A nanobody against an acyl-CoA thioesterase

A cysteine sits on a beta strand, with valines and prolines for neighbours. It marks the site we are looking at on our target, an acyl-CoA thioesterase from Alphaproteobacteria. Nothing here is measured: the structures and every effect on binding are computed predictions.

Here is the target: MTQVPFIHSRHIKWGDTDAALIAYTVRFFDYCMEAIEDWFREVCETDWYVLNMDRKTGTPFVNVNMDFFAPLTPRHRLNTHVLIEKLGTASLSFCLKGMRSDDVQAFEARFTCCFVNNQKMTPLSIPDDIRQKIEGYIQSGGGV

And here is our starting binder, a nanobody: EVQLVESGGGLVQAGGSLRLSCVASGIDNSFGPAAWYRQPPGNERDWVATILMGGPYEADSVKGRFTVSRDNAKNTLYLQMNSLEPEDTATYYCWDMEHDIWGQGTLVTVSS

A model of the two together, with the target as the first chain:
Amino acid sequence: MTQVPFIHSRHIKWGDTDAALIAYTVRFFDYCMEAIEDWFREVCETDWYVLNMDRKTGTPFVNVNMDFFAPLTPRHRLNTHVLIEKLGTASLSFCLKGMRSDDVQAFEARFTCCFVNNQKMTPLSIPDDIRQKIEGYIQSGGGV
Amino acid sequence: EVQLVESGGGLVQAGGSLRLSCVASGIDNSFGPAAWYRQPPGNERDWVATILMGGPYEADSVKGRFTVSRDNAKNTLYLQMNSLEPEDTATYYCWDMEHDIWGQGTLVTVSS
């Protein structure tokens, strides 16, 4: 049974750090993308590979905003809370809150993607099966 | 708070040209992914053109005749319509895909 809100948990690895011995800023983008991808798998029962290859559906990200509040080091686990900020006709906006294992918030981010037919690059309404799962997630407390 | 206003519609004879504009307000930066749709009288709304991922994409029915473009400094999306045909008669709408906002539309009537 999927937890609501969905939490993606990972260790911060030595290889994520830079010369200041904290996670390099670019790595935060990867953490968010990992969390969103796993959210699709757990909540929507699909993933980007299946969408693109089997359903001719792309979800290009069109806007990313991120605020950084505290460093991440290999002494931390990162728990990324995945919330839905907005469910549009073809757009889906995430609010991601990165919590350290010591309960300090490390970042907050907004990621927005748009659904498209990936062969014609035309806008595509979010498929009904996926929309229903997102709506259920929001109603269960996964919305902002 | 984002609002879209289309303009540039009107009556034109077949073979003529029009340029539609869609001005966005309430956006902090330039237009993101956006599209033009049209609704012929008594019919469903049809896709016309999209600007997404840096490039324009046009429907086959208008390719070579219509060109979508944007002016980021003015937060404006354009649709240049050339070689107009009576079948192009419709209300034209712009759509901000990121914010899921539609304009109110601008009517284009092409007479034979």

Numbering runs sequentially along each chain, without an antibody scheme. Each round makes substitutions in the running best, the best binder so far.

We begin with N29D, at a CDR1 asparagine that has no lasting contact with the target. With the starting design as the baseline, predicted affinity stays about level. The aspartate finds no partner either, which probably explains the result, although binder M53 loses touch with target P60 and M121. We keep the starting design.

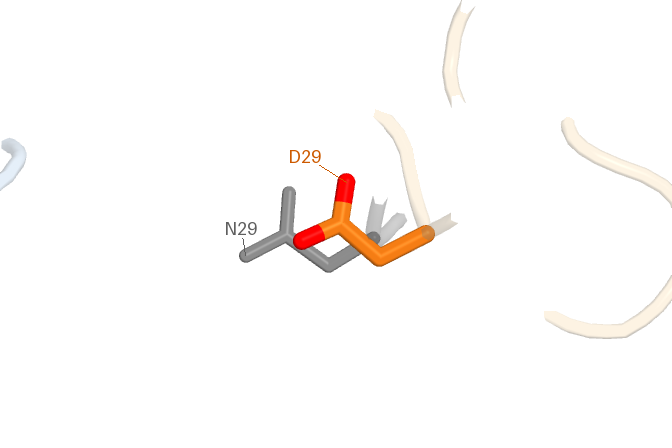
N29D has no target residue near enough to draw; close-ups show the old side chain in gray, the new in orange and target residues in blue. Here and below, any dashes link polar atoms that lie close in one sampled model; the text goes by what most predictions agree on, which may be fewer bonds.

D100E lengthens a CDR3 aspartate that rests against target G88 and T89 and hydrogen-bonds to T89, including its backbone. This leaves the binder's predicted hold looser. The glutamate bonds to the target backbone from T89 to S91, yet binder W47 and T50 lose target P123, and binder L52 loses target V116. The extra length may nudge the binder off its hydrophobic contacts. Aspartate stays.

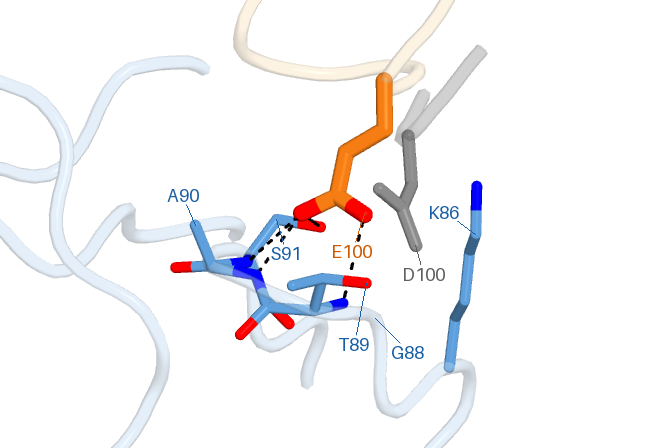
D100E is shown with target K86, G88, T89, A90 and S91.

In CDR2, L52I changes a leucine lying against target V116 and M121. When it is introduced, the modelled complex is tighter. The isoleucine meets target V62 instead, and binder M53 lets go of target M121. Branching closer to the backbone may suit the surface around V62. We carry L52I forward.

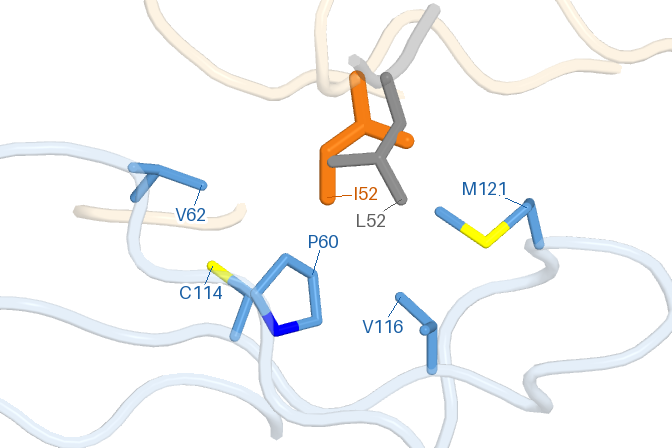
L52I is shown with target P60, V62, C114, V116 and M121.

E98Q removes the charge from a CDR3 residue that makes a backbone hydrogen bond to target S91. Predicted binding strength seems level with the running best. The bond persists, presumably because it does not depend on the side chain's charge. We keep glutamate.

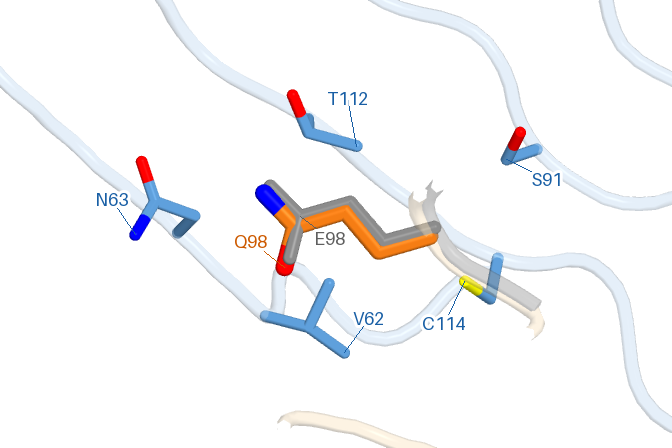
E98Q appears beside target V62, N63, S91, T112 and C114.

The next round pairs M53L with M97L. Binder M53 touches target P60, while M97, in CDR3, lies against target C114 and P123 and makes a backbone bond to S91. With the running best as the baseline, the pair raises predicted affinity. L53 now meets target V62, and L97 keeps the methionine's contacts. Less flexible side chains may cost less to hold in place, but we cannot divide the credit. Both go forward.

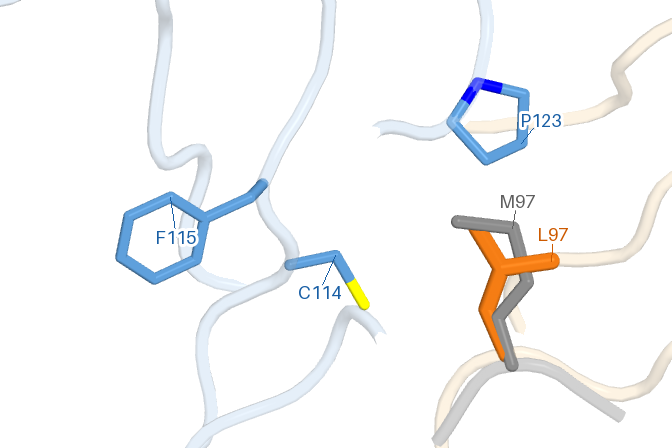
M97L is shown with target C114, F115 and P123.

P33A replaces a CDR1 proline touching target V62 and C114. It leaves the computed hold tighter than that of the running best. The alanine still touches V62, and binder E98 now reaches that valine too. Removing the ring perhaps lets the loops settle more comfortably. We adopt it.

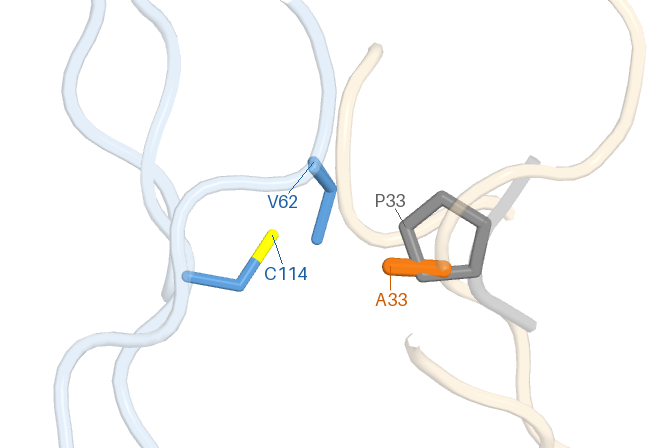
P33A appears with target V62 and C114.

Now L53G, Y57N, L97V and D100R come together. In the current model, binder L53 touches target P60 and Y57 touches M121, while L97 covers target C114 and P123 and D100 bonds to T89. With these substitutions, the predicted complex is far weaker. No reliable binding arrangement emerges, so contacts cannot tell us why. Lost hydrophobic surface and the reversed charge are both suspects. We keep none.

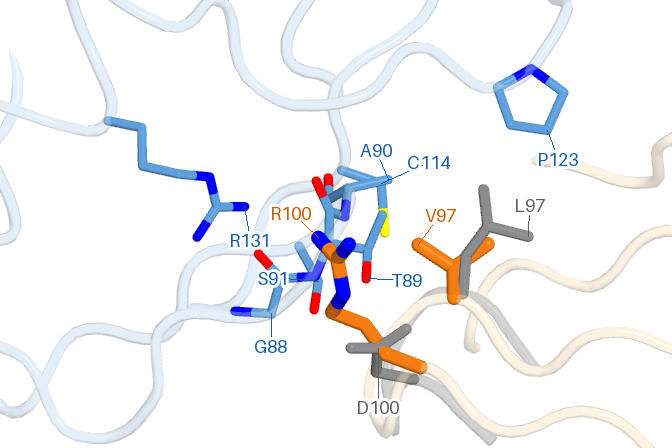
D100R and L97V are laid onto the earlier design's pose, near target T89, S91, C114, P123 and R131.

The following round combines N29D, G32N, P56T and L97F. Binder N29 and P56, the latter in CDR2, have no regular target partner. G32 in CDR1 grazes target V62, and L97 sits on target C114 and P123. Predicted binding strength seems higher than for the running best. F97 keeps the leucine's contacts and adds target A90 and V116, N32 brushes target V62 and N63, and D29 and T56 remain unengaged. Binder L53 loses target P60, and D100 loses G88. The aromatic ring plausibly fills the hydrophobic patch better, though this round does not isolate it. All four are carried forward.

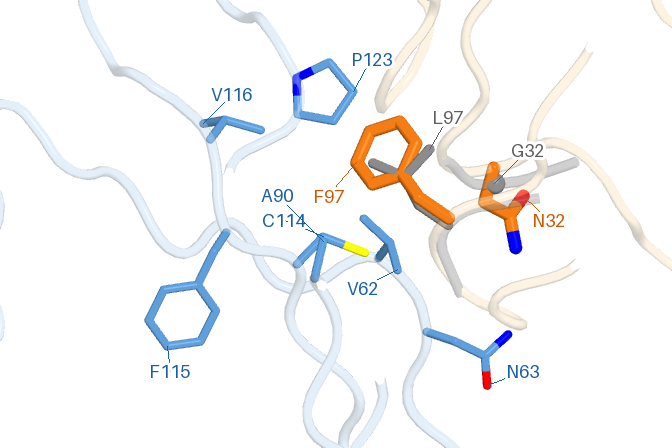
L97F and G32N are shown with target V62, N63, A90, C114, V116 and P123.

D100K, on its own, reverses the charge of the residue bonded to target T89. Against the running best, it lowers predicted affinity sharply. The binder can no longer be placed with confidence. A likely reason is that aspartate accepts hydrogen bonds from this loop, which the long, positive lysine side chain cannot do. Aspartate stays.

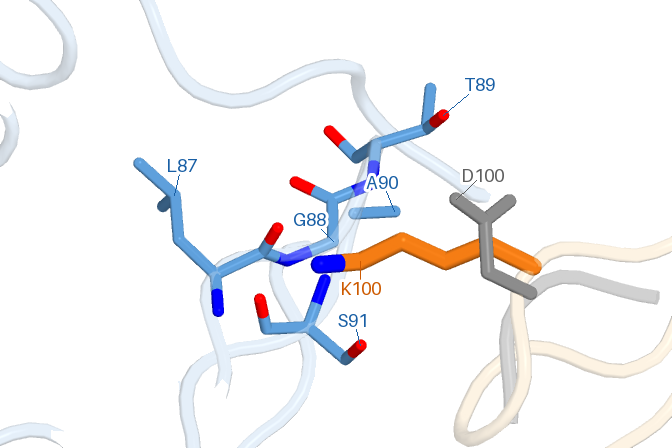
D100K is laid onto the earlier design's pose, beside target L87 through S91.

L53D puts a charge where leucine leans on target V62. It leaves the expected hold about as it was. The aspartate still touches V62, suggesting an edge position where a charge can stay in water. We retain leucine.

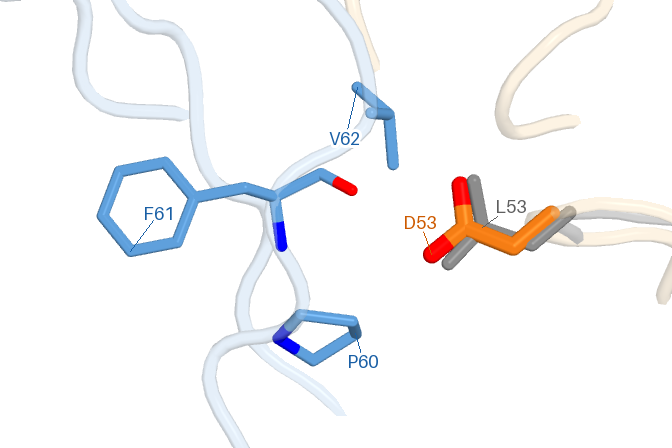
L53D appears with target P60, F61 and V62.

Next come T50N, I52V, Y57D and D100T. In CDR2, T50 bonds to the backbone of target M121, I52 contacts target P60 and V62, and Y57 leans on M121. Binder D100 holds target T89. When these are introduced, the modelled complex is much weaker, with no dependable pose. Disturbing CDR2 and CDR3 at once may remove too much support. The running best stands.

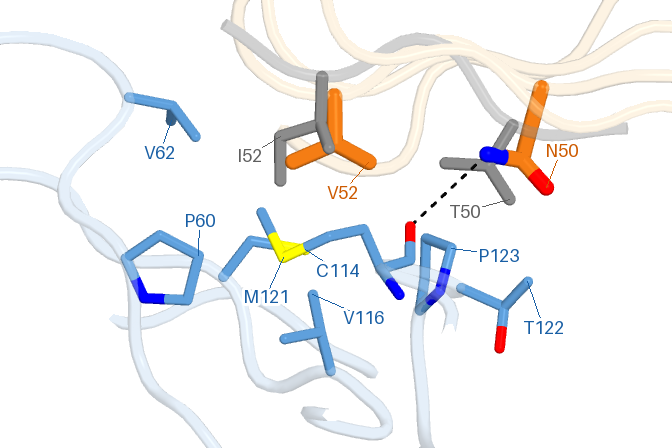
I52V and T50N are shown with target P60, V62, V116, M121 and P123.

Y57D and F97M replace two rings, the tyrosine on target M121 and the phenylalanine on the patch around target C114. Predicted binding strength seems lower than for the running best. D57 only skims target K120, and M97 misses target A90 and V116. Elsewhere, binder N32 and W47 gain contacts, while A35 loses target P123 and I52 loses V62. Reduced aromatic packing probably outweighs the gains, though either substitution could be responsible. Both rings stay.

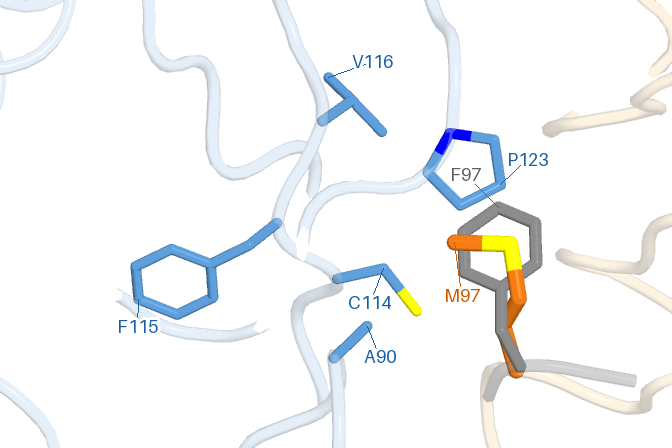
F97M appears with target A90, C114, F115, V116 and P123.

Consider N32D, T50I, I52V and F97G. The old residues, in order, brush target V62 and N63, bond to M121, touch P60 and V62, and cover the C114 patch. With the running best as the baseline, the set greatly lowers computed affinity. We have no trustworthy pose to inspect, but glycine would be expected to leave the patch bare, and isoleucine lacks threonine's hydroxyl. None is kept.

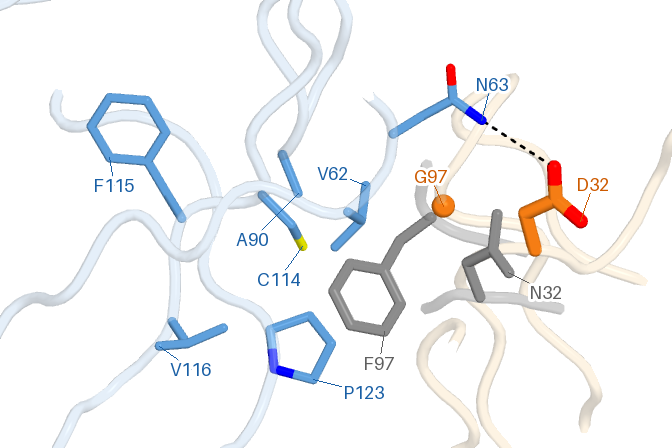
F97G and N32D are shown with target V62, N63, A90, C114, V116 and P123.

W95V, F97Y, E98Q and D100Y all fall in CDR3. Binder W95 lies on target T89, A90 and P123, while F97 covers the C114 patch, E98 meets V62 and S91, and D100 bonds to T89. The set leaves the predicted hold far looser, and the binder's placement is uncertain. Since E98Q alone was neutral earlier, suspicion falls on the other three. We discard the set.

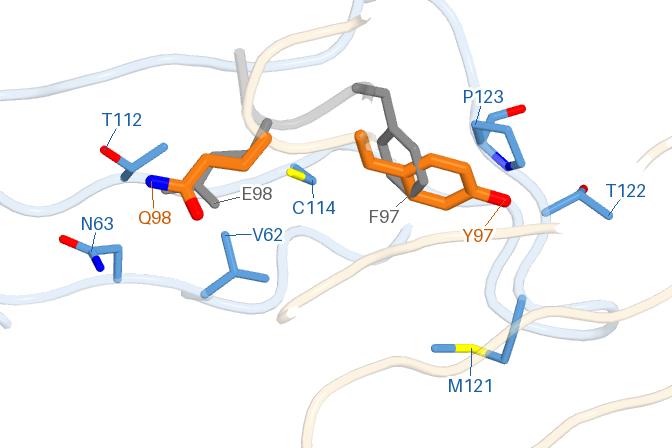
F97Y and E98Q appear with target V62, T112, C114, M121 and P123.

E98D and D100S shorten the glutamate on target V62 and the aspartate on target T89. When they are introduced, the predicted complex is far weaker. S100 still bonds to T89 and adds the backbone of target A90. D98, however, leaves V62, and its backbone bond moves from target S91 to K86. Binder H99 loses its own bond to K86, and W95 loses T89. CDR3 may have slipped out of register, through either substitution or both. We keep neither.

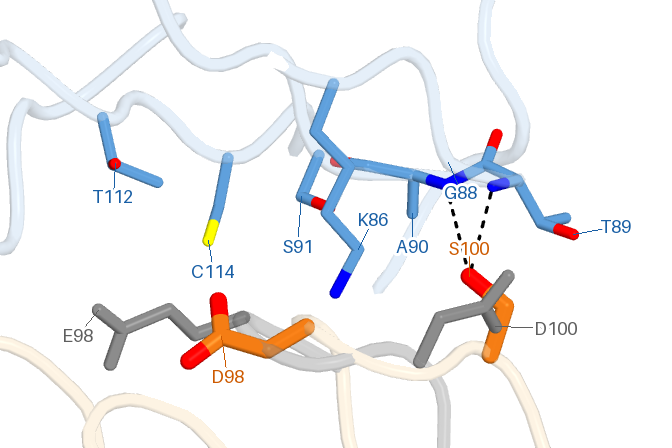
E98D and D100S are shown with target K86, T89, A90, S91 and T112.

The overall best therefore comes from the eighth round. It carries N29D, G32N, P33A, L52I, M53L, P56T and M97F, and is predicted to bind far better than the start.

Its sequence is: EVQLVESGGGLVQAGGSLRLSCVASGIDDSFNAAAWYRQPPGNERDWVATIILGGTYEADSVKGRFTVSRDNAKNTLYLQMNSLEPEDTATYYCWDFEHDIWGQGTLVTVSS

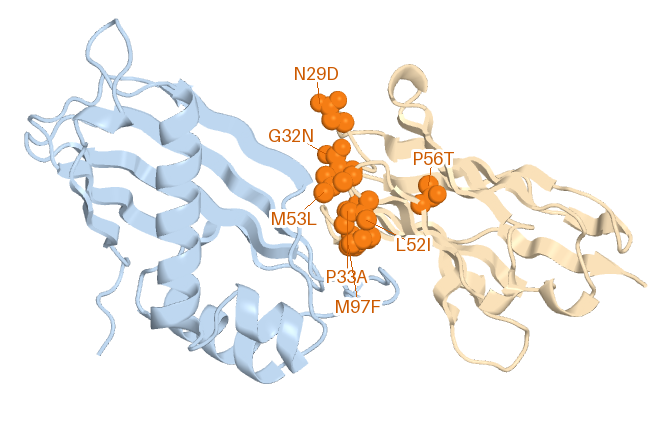
The whole complex shows the target in pale blue and the binder in pale orange, with side chains that differ from the start as orange spheres.

So what does this target want? The predictions favor hydrophobic cover over target A90, C114, V116 and P123, supplied by binder F97 with W95 alongside. They favor backbone bonds from binder positions 97 to 99 to target S91 and K86, and a short, acidic aspartate at 100 facing target T89. In the other binder loops, they favor a small alanine at 33 and a branched isoleucine at 52. The best design also keeps T50 and Y57 against target M121, although neither is tested alone.

Binder positions 29 and 53 tolerate a negative charge, and 98 accepts glutamine. The predictions argue against lengthening the side chain at 100 or making it positive, against combinations that strip bulk from 57 and 97, and against changes that shift CDR3 along the target's strands.